# Designing a nanobody against a GSKIP domain-containing protein

How can one binder satisfy a cluster of acidic side chains, a stretch of aromatic and aliphatic ones, and the basic residues beside them? That is the problem posed by a mostly helical site on a GSKIP domain-containing protein from Unionidae.

Target sequence: MDDEDNYSLKIEANEIVKEVSYSVNEVKVSEKLPKTKELVYLNICTKENVKLCVELSLQGYRVVSRNYDIIEEKMSESRFFETIYALLDTLSPGYRNTFSEALMMKLQGLQQQRAQKGEEST

Starting nanobody (VHH): QVQLQESGGGLVQAGGSLRLSCAASGTLSRVNPHGWYRQAPGKEREFVATIIRYGYTKYADSVKGRFTISRDNAKNTVYLQMNSLKPEDTAVYYCAVLDLGEEDYAYWGQGTQVTVSS

Co-folded model of the target and the binder:
């Protein structure tokens, strides 16, 4: 039995970026703000062209500013979301309305890339 | 390499129910959204439902309230419970998984026929 969980918020943040990238205009892990096992920041530009800096901690996800790579103490949001999906569903109608379609396009695109490379098996 | 095996399709009367299963064999990365898609004769394949991390789900408007996607992580299996079926739900249903690891891969099942008679 593994005594140590290999999972960290740095890994979770990278996985989140991959998963939601097709439903926002931009999402990246901040390279200027702290990045530890227990604290990571995400820079997100929604489909509405709203920039957000989102704190990911053991308490969940919260907006810490409306700019990249900045923590604004006066604009600190009081609400933590349990998941990035709940945060984006609440704050971005464009994410809410296009997530499923973006995922479909990604699945079809990857299948098409395999066919163009001449793969014959499933 | 991952293989998807679908089951649970068949013929059912309008108003009836079916439960589709999609079992994945092989090793998937930690980020692997699952979805159900369908294709009726002469139409393009369309989205039905998806399930991602923490059990978060999304549905096409045409199936909301009637279909439920769920996942059993221990069995590596995703289910689609289809209630209140209509003739318009007649299609080949495909499960798919998007495996987002070091490289991205898409896997599709071979499909299972669902036929809803009026």
């Amino acid at each position: 039995m593994d005594d140590e969980d290999n999972y960290s918020l740095k890994i979770e943040a990278n996985e989140i970026v991959k998963e939601v990238s097709y439903s926002v205009n931009e999402v990246k892990v901040s390279e200027k703000l702290p990045k530890t096992k227990e604290l990571v920041y995400l820079n997100i530009c929604t489909k509405e062209n709203v920039k957000l800096c989102v704190e990911l901690s053991l308490q969940g996800y919260r907006v810490v500013s409306r700019n990249y790579d900045i923590i604004e103490e006066k604009m600190s949001e009081s609400r933590f979301f349990e998941t990035i999906y709940a945060l984006l569903d609440t704050l971005s109608p464009g994410y809410r309305n296009t997530f499923s379609e973006a995922l479909m396009m990604k699945l079809q695109g990857l299948q098409q890339q395999r066919a163009q490379k001449g793969e014959e098996s499933t | 390499q991952v293989q998807l095996q679908e089951s649970g399709g068949g013929l059912v009367q309008a108003g009836g129910s079916l439960r589709l299963s999609c079992a994945a064999s092989g090793t998937l990365s930690r980020v692997n959204p699952h979805g159900w898609y369908r294709q009726a004769p002469g139409k393009e394949r369309e989205f039905v439902a998806t399930i991602i991390r923490y059990g978060y789900t999304k549905y096409a408007d045409s199936v909301k309230g009637r279909f439920t996607i769920s996942r059993d992580n221990a069995k590596n299996t995703v289910y689609l419970q289809m209630n209140s079926l209509k003739p318009e739900d007649t299609a080949v249903y495909y499960c798919a998984v998007l495996d987002l690891g070091e490289e991205d891969y898409a896997y599709w099942g071979q499909g299972t026929q669902v036929t809803v008679s009026s």

Residues are numbered sequentially along each chain, not by an antibody scheme. All structures and outcomes here are inferred from computed predictions rather than measured.

At the start, the binder's CDR1 and CDR2 face target Glu12, Glu15, Glu19, Tyr85, Asp89 and Phe99, while CDR3 and the framework lie along the target helix bearing Leu103, Lys106 and Leu107.

1. If we make H34T and I52F, do we lose predicted affinity? No, we gain a great deal, and this becomes the running best. In CDR2, Phe52 keeps isoleucine's contacts with target Tyr85 and Phe99 and also reaches Glu19. CDR1 position 34 has no steady contact before or after. Binder Leu98 gains target Tyr22, while binder Arg53 and Tyr54 leave target Tyr85 and Thr83, respectively. A ring plausibly suits these aromatic neighbours, though neither edit is tested alone.

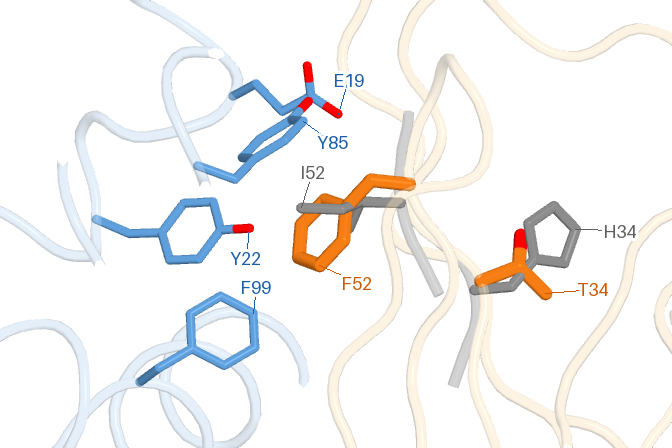
I52F and H34T, with old side chains gray, new ones orange, and target Glu19, Tyr22, Tyr85 and Phe99 blue. Throughout, dashed lines are the polar contacts of just the one model drawn; the text goes by what most predictions agree on, which may be fewer bonds.

2. Do L98F and E102G weaken the modelled interaction? Yes, severely. In CDR3, Leu98 nestles among target Tyr22, Leu103, Lys106 and Leu107, whereas binder Glu102 has no steady partner. The variant cannot be placed reliably. Crowding by the ring or extra loop flexibility from glycine could be responsible.

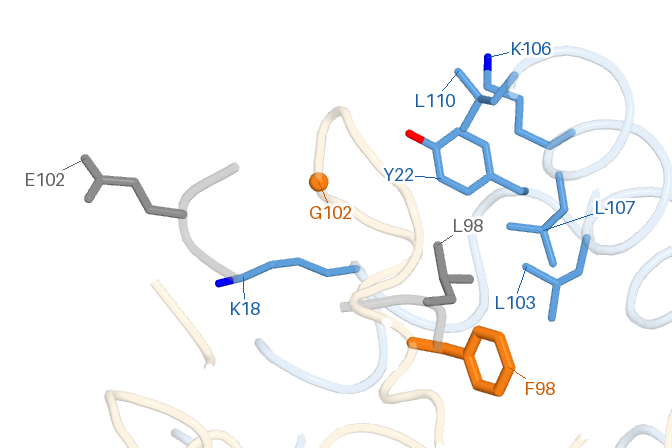
L98F and E102G, with target residues including Tyr22, Leu103, Lys106 and Leu107.

3. Is V31I likely to strengthen binding? No, it is predicted to weaken it. Val31 in CDR1 rests against target Glu15 and Glu19, but isoleucine meets Ile11 and Glu15. The binder shifts, and its Tyr56 loses target Ala86, suggesting that the extra carbon fits the earlier arrangement poorly.

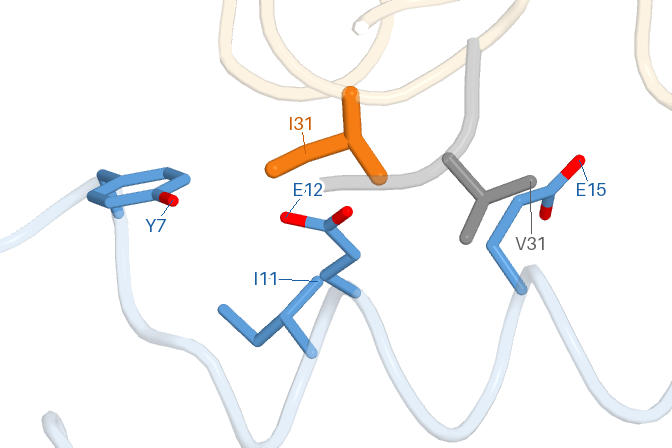
V31I near target Ile11 and Glu15, with the old binder laid onto the new pose.

4. Is it true that L98Y would impair recognition of the target? True, predicted recognition falls sharply. Leucine's packing against target Tyr22, Leu103, Lys106 and Leu107 gives way to no dependable arrangement. This largely nonpolar niche probably cannot accommodate a bulky, flat ring.

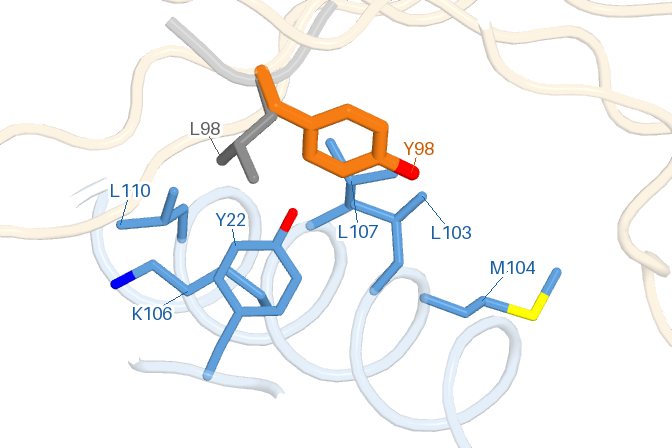
L98Y laid onto the earlier design's pose, near target Tyr22, Leu103 and Leu107.

5. Is G101V predicted to improve on the running best? No, it is a large setback. The backbone of CDR3's Gly101 hydrogen-bonds to target Lys18, and with valine the binder's placement becomes uncertain. Glycine may permit a turn that a branched residue resists.

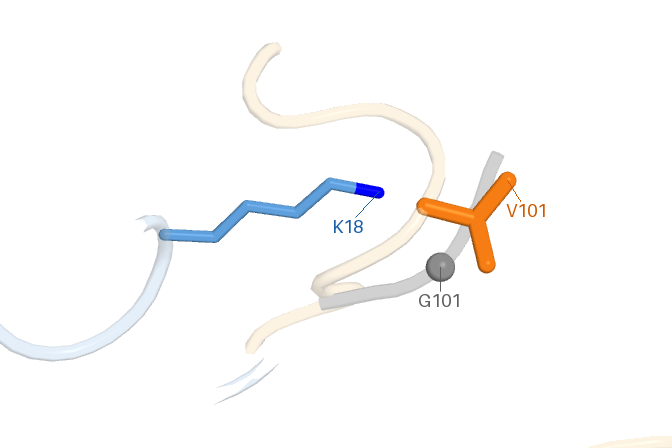
G101V beside target Lys18.

6. If we make F52G, do we lose affinity? Yes, predicted affinity falls steeply. The edit deletes the ring lying against target Glu19, Tyr85 and Phe99, and no convincing complex remains. The likely cost is a gap beside the target's aromatic side chains.

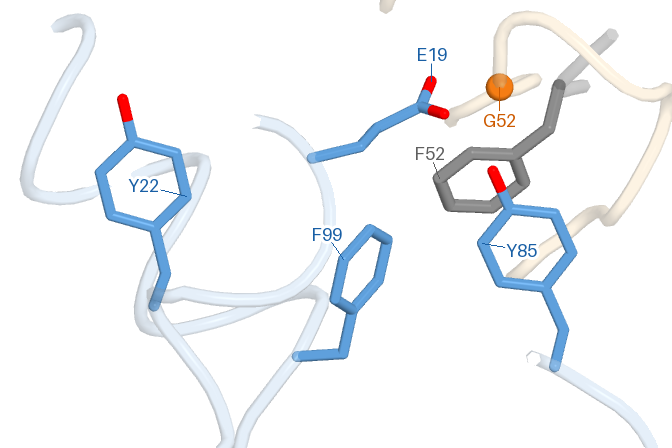
F52G with target Glu19, Tyr22, Tyr85 and Phe99.

7. Do P33W and D104Y weaken the computed interaction? Yes, greatly. Pro33 in CDR1 touches target Glu19, while Asp104 in CDR3 forms a salt bridge with target Lys106 and contacts Leu110. The new contacts cannot be read with confidence, so added bulk and lost charge both remain possible causes.

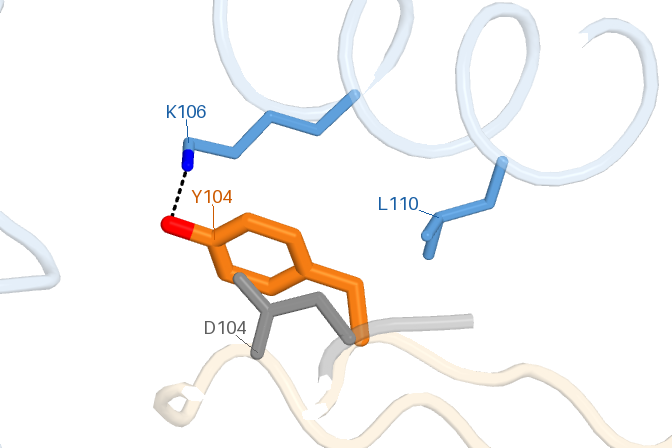
D104Y beside target Lys106 and Leu110.

8. Are R30S and L98I likely to strengthen binding? No, expected binding is far weaker. Serine cannot reproduce the salt bridge from CDR1's Arg30 to target Glu15, and isoleucine moves the branch point of the side chain facing target Leu103 and Leu107. The binder finds no clear seat, and either edit could be responsible.

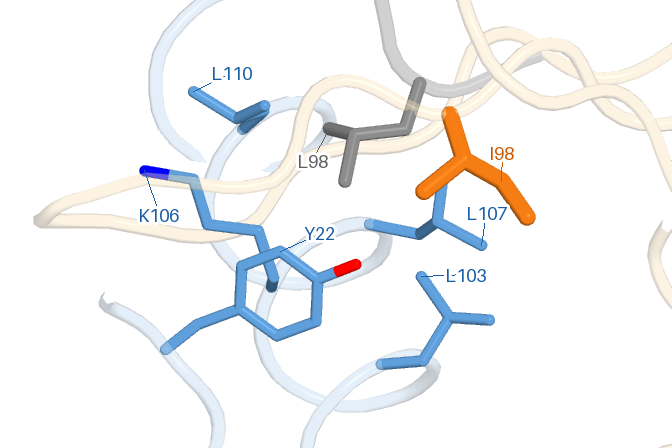
L98I laid onto the earlier design's pose, near target Tyr22, Leu103 and Leu107.

9. Is it true that Y56F would impair recognition? True, and severely in the prediction. Tyr56 in CDR2 lies against target Tyr85 and Ala86 and hydrogen-bonds to Asp89. Phenylalanine lacks only the hydroxyl, yet yields no trustworthy complex, suggesting that this polar tip matters.

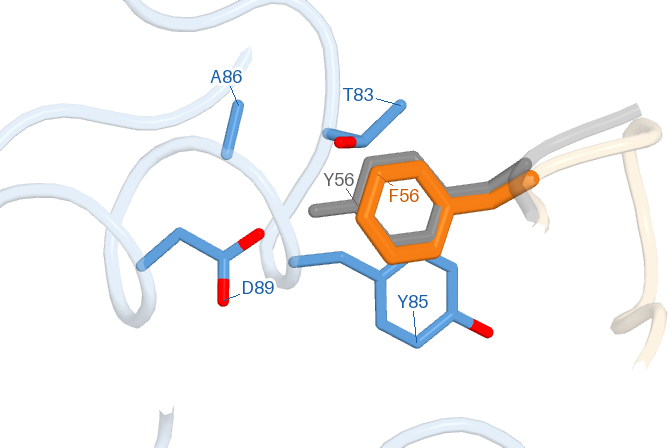
Y56F with target Thr83, Tyr85, Ala86 and Asp89.

10. Is D104E predicted to improve on the running best? No, it falls far behind. Glutamate keeps aspartate's salt bridge to target Lys106 and its packing against Lys106 and Leu110, but the binder sits differently. These local contacts do not explain the loss.

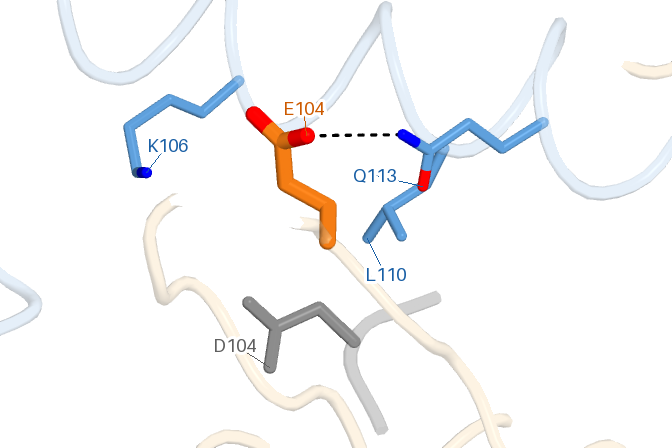
D104E with target Lys106, Leu110 and Gln113.

11. If we make R53P, do we lose predicted affinity? Yes, by a wide margin. Arg53 in CDR2 forms salt bridges with target Glu15 and Glu19, whereas the proline variant has no reliable placement. Proline removes the positive charge and may also distort the loop.

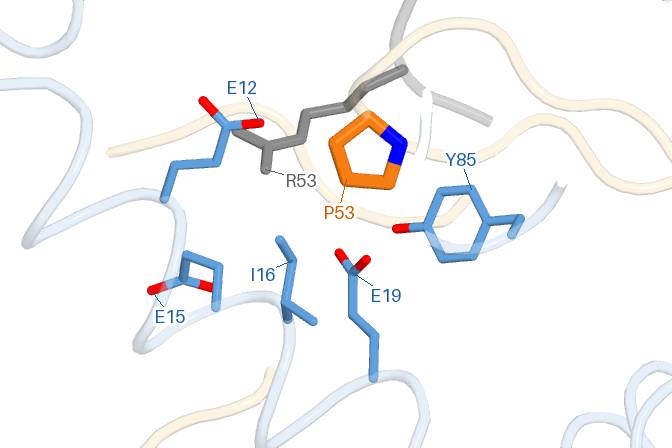
R53P with target residues including Glu12, Glu15 and Glu19.

12. Do R53Y and Y54H weaken the modelled interaction? Yes, drastically. Tyrosine cannot replace arginine's salt bridges to target Glu15 and Glu19, and histidine shrinks the neighbouring CDR2 ring that touches target Glu12. The resulting complex is uncertain. Lost charge would fit step 11, but the two edits are not separated.

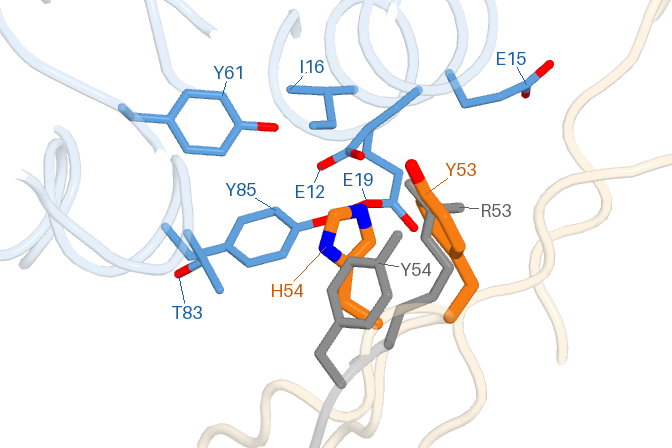
R53Y and Y54H, with target residues including Glu12, Glu15 and Glu19.

13. Is R30D likely to strengthen binding? No, it is predicted to weaken it greatly. An acid replaces the arginine paired with target Glu15, and the binder no longer settles convincingly. Attraction has probably turned into repulsion.

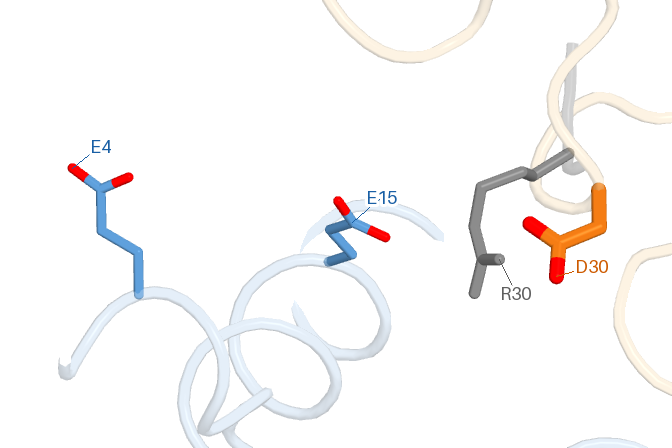
R30D with target Glu4 and Glu15.

14. Is it true that G101D and Y107G would impair recognition? True, computed recognition is far poorer. In CDR3, Gly101 bonds through its backbone to target Lys18, while binder Tyr107 only grazes target Arg114. The variant has no credible fit, despite offering the lysine an acid. Losing glycine may hurt as in step 5, though Y107G could contribute.

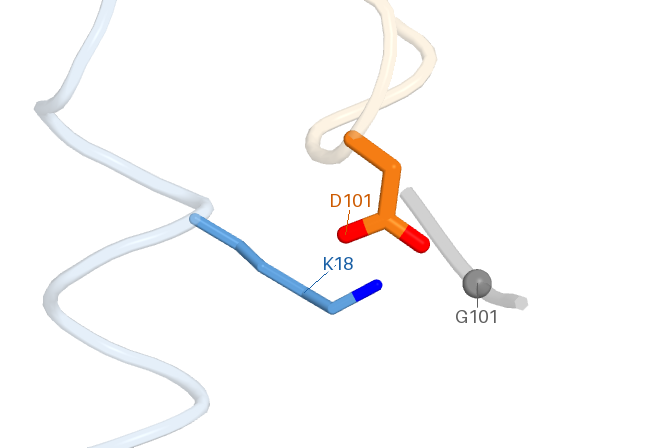
G101D laid onto the earlier design's pose, beside target Lys18.

15. Is P33I predicted to improve on the running best? Yes, and the edit is carried forward. Isoleucine keeps proline's contact with target Glu19 and adds Tyr22. Binder Tyr56 gains packing against target Asp89, and binder Tyr105 against target Arg114, while binder Phe52 lets go of target Glu19. Extra nonpolar contact with the target's Tyr22 ring plausibly explains the gain.

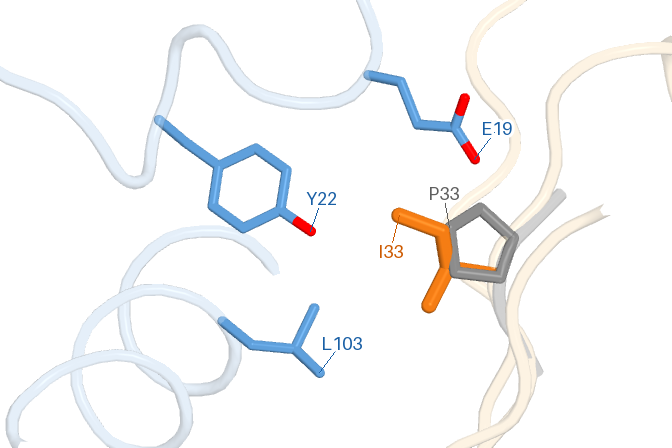
P33I with target Glu19, Tyr22 and Leu103.

16. If we make Y56E, do we lose affinity? Yes, predicted affinity falls. Tyrosine touches target Tyr85, Ala86 and Asp89 and hydrogen-bonds to the last, but glutamate keeps only Tyr85. Like phenylalanine, it lacks a donor for that bond, and it may also repel the aspartate.

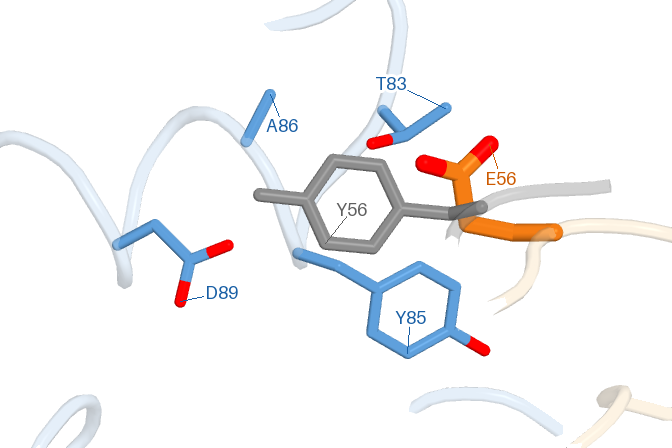
Y56E with target Thr83, Tyr85, Ala86 and Asp89.

17. Do F52Y and Y105R weaken the modelled interaction? Yes, greatly. Binder Tyr52 retains target Tyr85 and Phe99 and adds a hydrogen bond to Tyr22. In CDR3, Arg105 replaces packing against target Arg114 with a nearby like charge. Binder Leu98 loses target Tyr22, and framework Trp108 gains target Met104. Repulsion, disturbed packing or both may outweigh the new contacts.

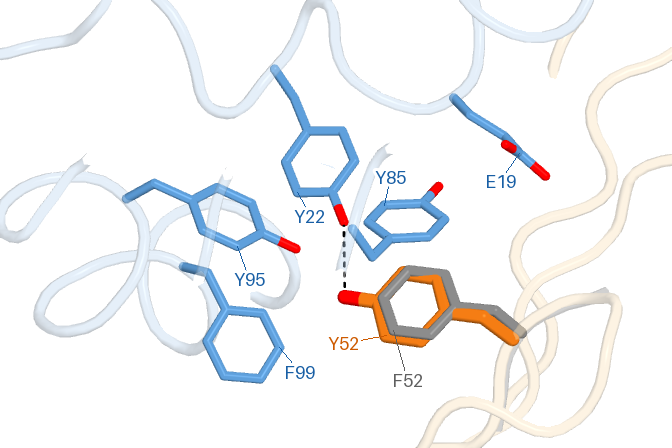
F52Y with target residues including Tyr22, Tyr85 and Phe99.

18. Is Y105Q likely to strengthen binding? No, it is predicted to be about neutral, and the running best keeps tyrosine. Glutamine merely brushes target Leu110 and Arg114, so the ring's packing against that arginine seems to contribute little.

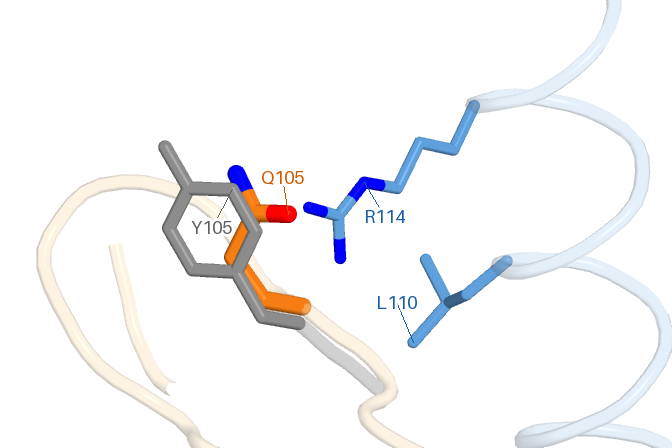
Y105Q beside target Leu110 and Arg114.

The best design overall comes from step 15 and carries P33I, H34T and I52F. Its interface is confidently modelled, and it is predicted to bind far better than the start.

Final sequence: QVQLQESGGGLVQAGGSLRLSCAASGTLSRVNITGWYRQAPGKEREFVATIFRYGYTKYADSVKGRFTISRDNAKNTVYLQMNSLKPEDTAVYYCAVLDLGEEDYAYWGQGTQVTVSS

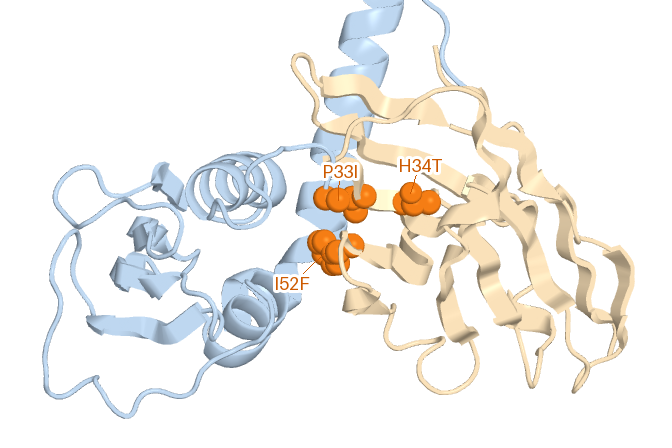
The whole final complex, with the target pale blue, the binder pale orange and side chains that differ from the start as orange spheres.

The predictions favor a binder that meets the target's acids with positive charges and hydrogen-bond donors. Binder Arg30 and Arg53 serve the cluster of target Glu12, Glu15 and Glu19, while binder Tyr56 and Lys58 serve target Asp89. Opposite target Lys106, they prefer the short acid Asp104 to glutamate.

They also favor closely fitted nonpolar side chains: binder Phe52 against target Tyr85 and Phe99, binder Ile33 against target Tyr22, and binder Leu98 among target Tyr22, Leu103 and Leu107. Framework Tyr37 and Trp108 also cover target Leu107, though no step tests them. Elsewhere in the binder, valine is preferred at 31 and glycine at 101, while 105 accepts tyrosine or glutamine.

The changes to avoid, on these predictions, are adding bulk at binder positions 31, 98 or 101, removing the ring at 52 or the hydroxyl at 56, giving up the arginine salt bridges, and setting like charges face to face.